Researcher: The target is a MarR family transcriptional regulator from Eubacteriales: MKNSIRSNTLHGSLMRLNRLHRKMAHYKFKEVNLTEGKPKILDILLNNPGCSQRELANMCRLEPATITSILSGMEKEELIYRERNPKDKRILNVFLTEKGIEAQKEVGRVFLELDEICFDGFSEEEKTQTIEMLNRLYENLAKKKLEYKEREK

The starting minibinder is: MLRILELFKEYIKNPGDEDKLEQLVEEFVNGNELKKLEKAYSRGEISKEEYLEDADIFREAMIEQVRARRRRRRR

Modeller: All structures and binding outcomes discussed here are computed, not measured.

Researcher: On the target, the binder's Val29 touches Asn47 and Pro49; its Arg59 touches Ile101, Gln104 and Lys105; its Met62 touches Leu46 and Pro49; and its Arg73 pairs with Glu83. Is combining V29H, R59V, M62W and R73H harmful or helpful?

Modeller: Very harmful, apparently: no reliable complex is predicted. Valine cannot replace arginine's hydrogen bond to target Gln104, and tryptophan may crowd the interface.

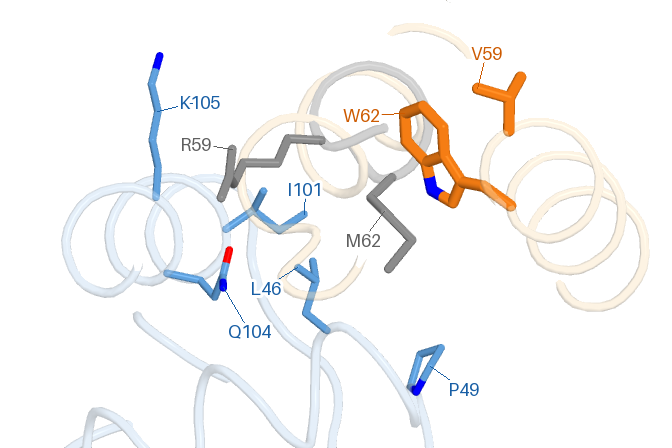
R59V and M62W on the parent's pose, with old side chains gray, new ones orange, and target residues, including Leu46 and Gln104, blue. Throughout, dashed lines are the polar contacts of just the one model drawn; some don't hold up in repeat predictions, and the text doesn't count them.

Researcher: Binder Ser42 grazes target Thr128 and Ile131, while binder Ile63 joins Arg59 against target Ile101. Does the S42F, R59D, I63N variant bind less or more avidly than the parent?

Modeller: Far less avidly, by prediction, with no dependable placement. Shorter, polar side chains probably cover target Ile101 poorly.

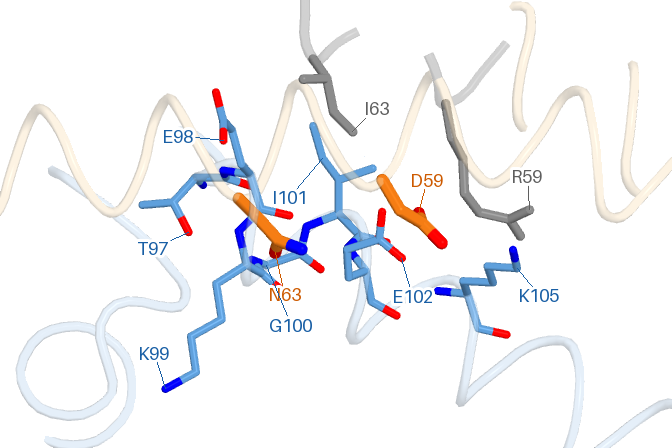
R59D and I63N on the parent's pose, near target Glu98, Ile101 and Lys105.

Researcher: Binder Lys48 and Asp56 form salt bridges with target Glu116 and Lys105, and binder Leu52 meets target Leu112. I wonder whether K48E, L52M, D56L and R59K weaken binding.

Modeller: Yes, predicted binding is much weaker, and the pose uncertain. Both bridges would be lost, and the new glutamate may repel target Glu116.

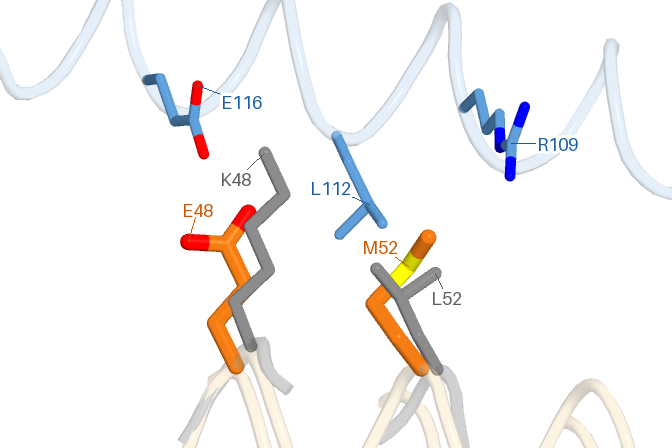
K48E and L52M on the parent's pose, near target Leu112 and Glu116.

Researcher: Binder Tyr41 rests on target Leu112, while binder Gly31 has no lasting contact. True or false: with V29I, G31K and Y41L, the binder no longer binds as well as the parent.

Modeller: True, it is predicted to bind far less well. No trustworthy pose emerges, and the old contacts don't explain so large a drop.

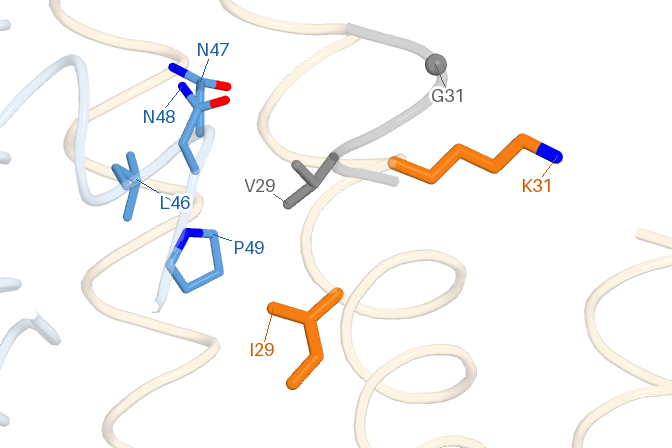
V29I and G31K on the parent's pose, near target Asn47 and Pro49.

Researcher: Binder Val66 skims target Tyr81, Leu96, Glu98 and Ile101. Does V66Y, with D56S, M62I and R73V, make a weaker binder?

Modeller: Yes, much weaker in the prediction, with no clear docking. Two salt bridges lose their binder partners, and tyrosine may be too bulky.

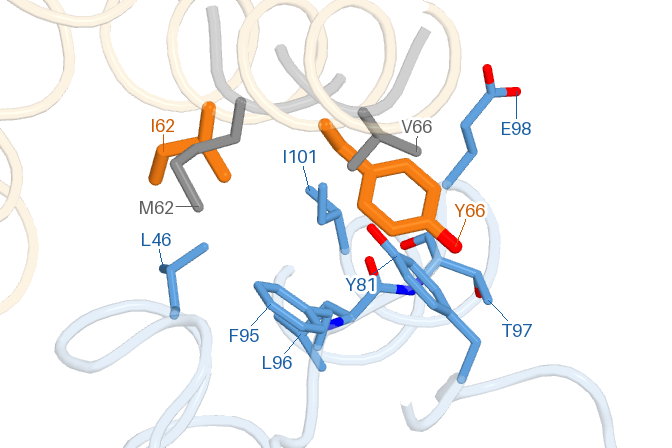
V66Y and M62I on the parent's pose, near target Leu46, Tyr81 and Ile101.

Researcher: Binder Leu34 lies against target Leu46, and binder Tyr41 and Tyr51 share target Leu112. Are V29R, L34T, Y41H and Y51N harmful or helpful?

Modeller: Very harmful, the prediction suggests, leaving the complex unresolved. Four more polar side chains probably erode the hydrophobic packing.

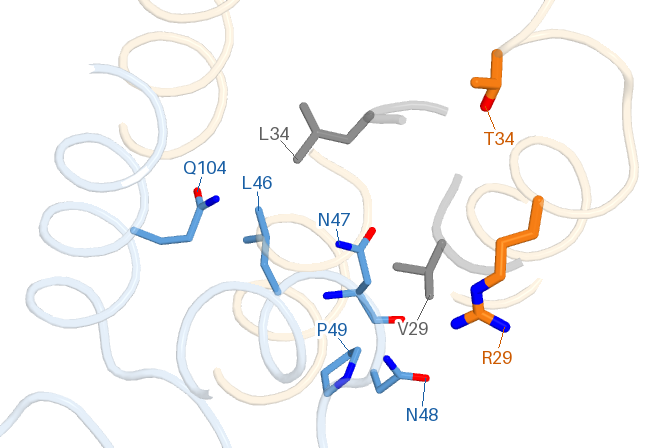
V29R and L34T on the parent's pose, near target Leu46, Asn47 and Pro49.

Researcher: Unlike the binder's Tyr41 and Arg59, its Glu18 and Gln65 lack stable target contacts. Is binding less or more avid with E18K, Y41L, R59A and Q65W?

Modeller: Far less avid, as modelled, without a credible pose. Alanine probably cannot span target Ile101, Gln104 and Lys105 as arginine does.

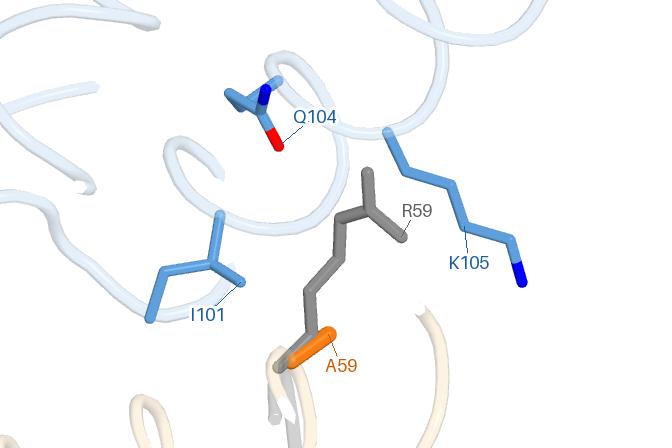
R59A on the parent's pose, near target Ile101, Gln104 and Lys105.

Researcher: Binder Arg67 pairs with target Glu98, and binder Arg69 leans on target Phe95. Might V29I, D56L, R67V and R69Q weaken binding?

Modeller: Yes, predicted binding falls sharply, and placement is unreliable. Losing the salt bridges to target Lys105 and Glu98 could contribute.

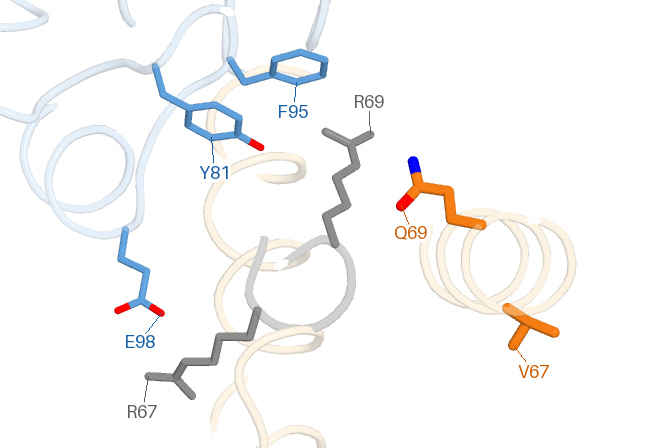
R69Q and R67V on the parent's pose, near target Tyr81, Phe95 and Glu98.

Researcher: V66R, R67P and R69K alter that same stretch facing target Phe95 and Glu98. True or false: this variant binds less well than the parent.

Modeller: True, far less well by computation, with no settled pose. Proline may disrupt the binder's fourth helix, which carries most of the interface.

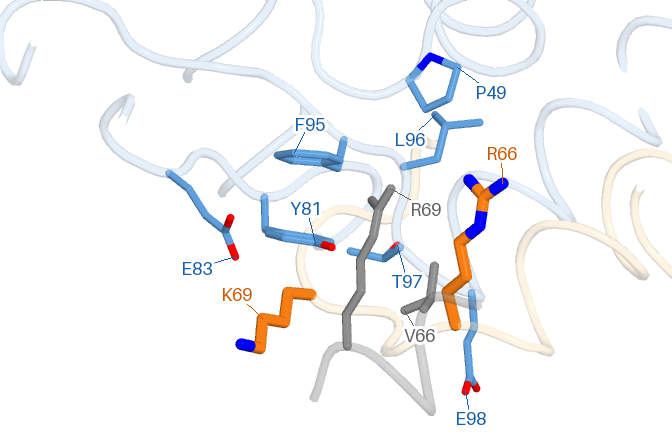
R69K and V66R on the parent's pose, near target Tyr81, Phe95 and Glu98.

Researcher: Binder Lys35 and Ala55 have no consistent target contact, and Ser42 only slight ones. Do K35E, S42G and A55M weaken binding?

Modeller: No, predicted binding is much stronger, and this becomes the parent. Binder Met55 now brushes target Leu46, which binder Met62 leaves, and binder Leu34 gains target Asn47. The binder's Glu35 stays uninvolved and its Gly42 peripheral. Repacking may help, but these modest shifts single out no mutation.

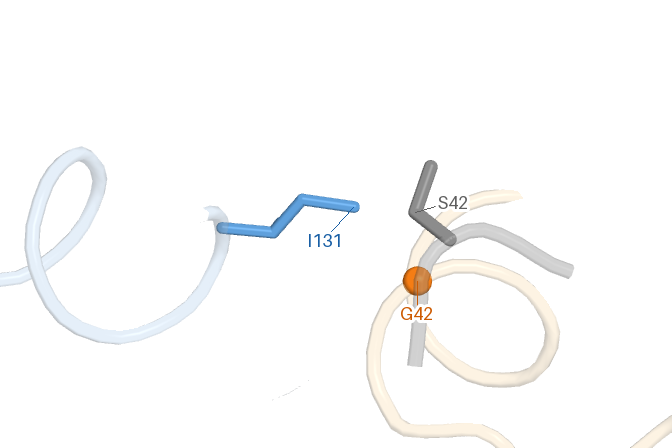
S42G beside target Ile131.

Researcher: Binder Arg43 grazes target Thr128, and binder Leu52 meets target Leu112; the binder's Gln65 and Arg75 lack steady partners. Are R43S, L52I, Q65N and R75Q harmful or helpful?

Modeller: Helpful, according to the prediction, so all four carry forward. Binder Ile52 keeps a hydrophobic contact with target Leu112. The other contacts also stay the same, leaving the gain unexplained.

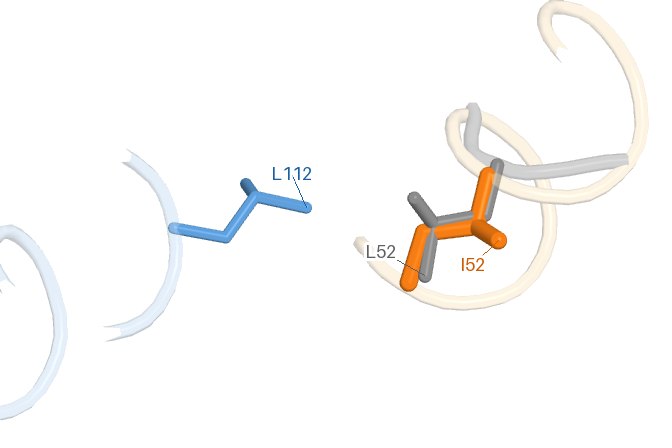
L52I beside target Leu112.

Researcher: Binder Val29 touches target Asn47 and Pro49, binder Arg67 pairs with target Glu98, and binder Leu2 and Glu33 are unengaged. Does the L2R, V29L, E33G, R67N variant bind less or more avidly?

Modeller: More avidly, as predicted here, making it the parent. Binder Leu29 keeps both contacts, while Asn67 gives up the salt bridge. Binder Leu34, Arg70 and Arg73 gain packing against target Leu46, Tyr81 and Glu83, respectively, which may outweigh that loss.

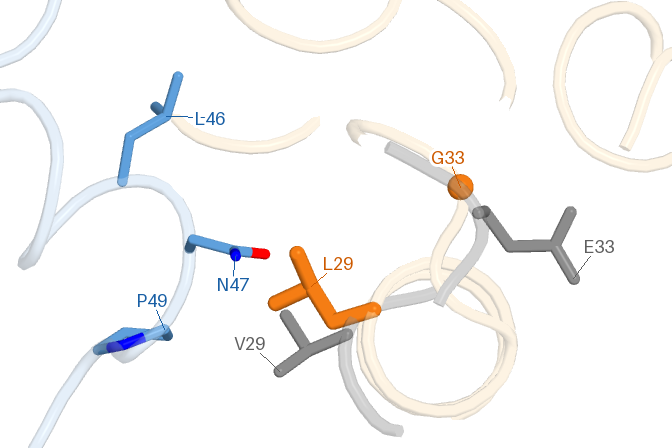
V29L and E33G near target Leu46, Asn47 and Pro49.

Researcher: Binder Tyr51, Asp56 and Asn67 meet target Leu112, Lys105 and, faintly, Glu98. Could you tell me if Y51S, D56E and N67D weaken binding?

Modeller: Yes, greatly, in a prediction that yields no firm pose. Serine probably sacrifices the ring's packing, and aspartate may repel target Glu98.

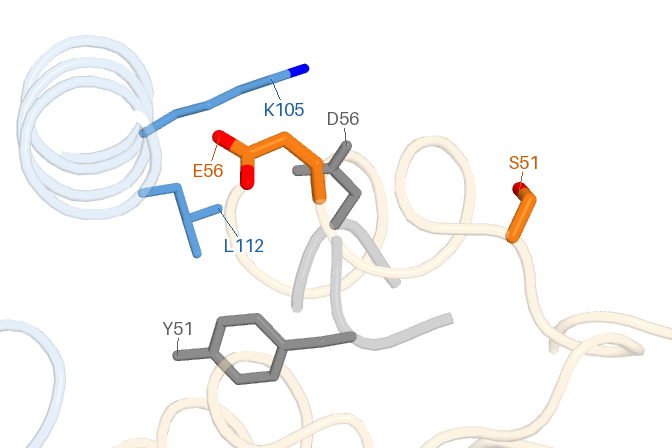
D56E and Y51S on the parent's pose, near target Lys105 and Leu112.

Researcher: Binder Tyr41 covers target Leu112, binder Gly42 skims target Ile131, and binder Arg73 pairs with target Glu83. True or false: Y41L, G42S and R73A together bind less well than the parent.

Modeller: False; predicted binding is about equal, and the parent stays. Binder Leu41 hardly reaches its partner and Ala73 loses the bridge, but Ser42 settles against target Ile131. Either that compensates or the lost contacts matter little.

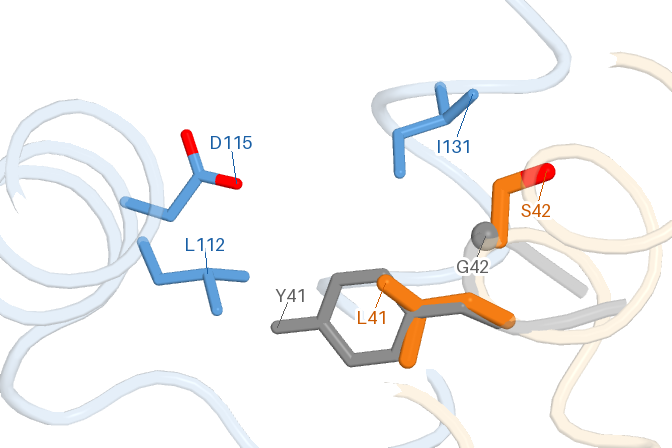
G42S and Y41L near target Leu112, Asp115 and Ile131.

Researcher: G42S, I52L and N67R restore starting residues near target Ile131, Leu112 and Glu98, while R59Y replaces the arginine over target Ile101. Is this a weaker binder?

Modeller: Yes, it is predicted to be weaker, despite a restored bridge to target Glu98 and a backbone hydrogen bond to target Thr128. Binder Tyr59 keeps target Gln104 and Lys105 but trades Ile101 for Leu46. Binder Leu29 and Met62 lose target Asn47 and Pro49, respectively, so the ring may disturb nearby packing.

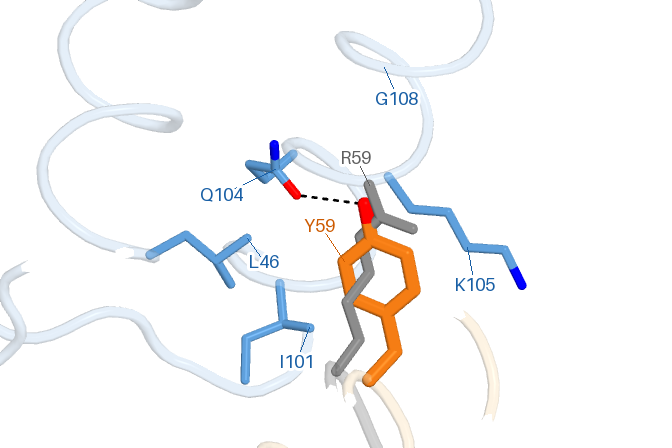
R59Y among target Leu46, Ile101, Gln104 and Lys105.

Researcher: The parent's Arg69 now hydrogen-bonds to target Tyr81, pairs with Glu83 and lies on Phe95. Is R69D, with Y41V and R59D, harmful or helpful?

Modeller: Very harmful, apparently, with no convincing complex predicted. Aspartate lacks the reach of either arginine and probably repels target Glu83.

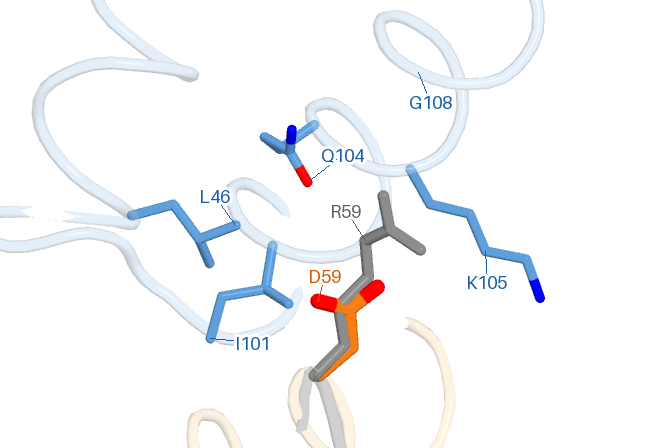
R59D on the parent's pose, near target Ile101, Gln104 and Lys105.

Researcher: Binder Tyr51, Val66 and Arg70 rest against target Leu112, Thr97 and Tyr81, respectively. Is binding less or more avid with G42Q, Y51H, V66I and R70A?

Modeller: Less avid, the model predicts. Binder Gln42 hydrogen-bonds to target Asp115 and meets Ile131, and binder Ile66 shifts to target Ile101. Thinner packing at target Leu112, Tyr81 and Glu83 probably outweighs those gains.

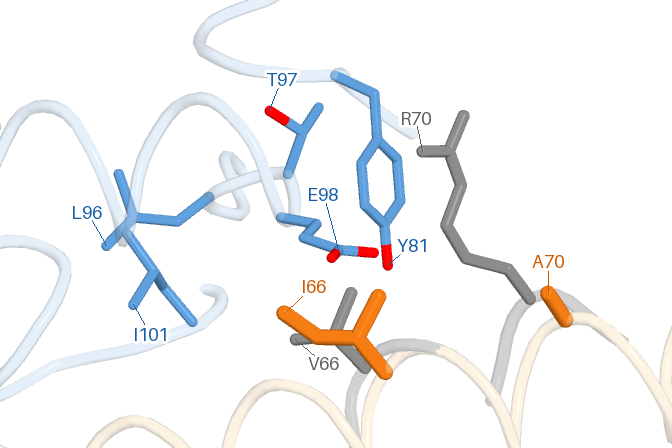
V66I and R70A near target Tyr81, Thr97 and Ile101.

Researcher: Binder Ser43 brushes target Thr128, while binder Asp56, Val66 and Arg70 engage target Lys105, Thr97 and Tyr81. I wonder if S43T, D56I, V66K and R70I weaken binding.

Modeller: Yes, computed binding is far weaker, and the pose doubtful. Isoleucine cannot pair with target Lys105, and a charged lysine may fit valine's site poorly.

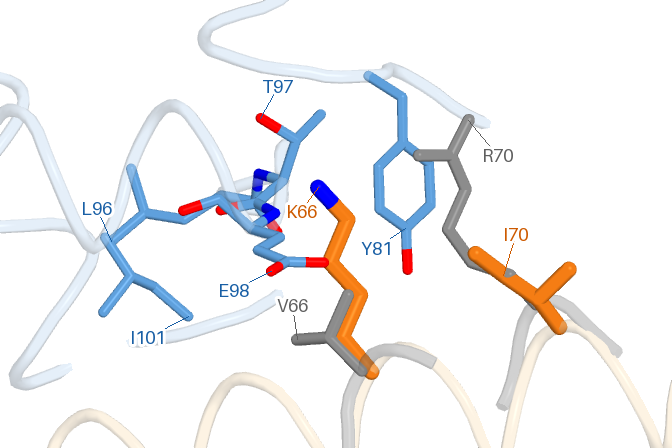
V66K and R70I on the parent's pose, near target Tyr81, Thr97 and Glu98.

Researcher: Which design is best overall?

Modeller: The parent carrying L2R, V29L, E33G, K35E, S42G, R43S, L52I, A55M, Q65N, R67N and R75Q. Its interface is confidently modelled, and it is predicted to bind far better than the start: MRRILELFKEYIKNPGDEDKLEQLVEEFLNGNGLEKLEKAYGSGEISKEEYIEDMDIFREAMIENVNARRRRRRQ

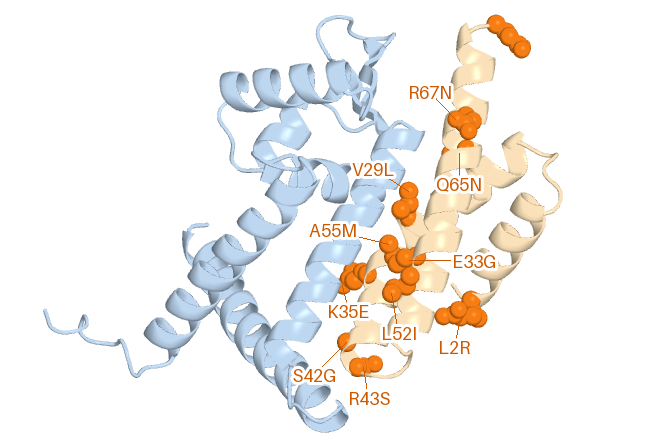
The final complex, with the target pale blue, the binder pale orange, and side chains that differ from the start as orange spheres.

Researcher: What does this target want from a binder?

Modeller: The predictions favor hydrophobic cover on two patches. Binder Leu29, Leu34, Phe58 and Met62, with Met55 alongside, cover target Leu46, Asn47 and Pro49. Binder Tyr41, Tyr51 and Ile52 surround target Leu112.

Along the fourth helix, they favor complementary charges: binder Lys48 opposite target Glu116, and binder Asp56 opposite target Lys105. Arginine's long stem and polar tip suit position 59, against target Ile101, Gln104 and Lys105, and position 69, against target Tyr81, Glu83 and Phe95. Between them, nonpolar Ile63 and Val66 fit against target Thr97, Glu98 and Ile101.

Every variant replacing binder Tyr51, Asp56, Arg59, Val66 or Arg69 fares worse, although mutations always come in groups, so individual effects remain inferences. Binder Tyr41 and the salt bridges from positions 67 and 73 look more negotiable. The predictions argue against proline in the fourth helix, acids facing target glutamates, and small polar residues on the hydrophobic patches.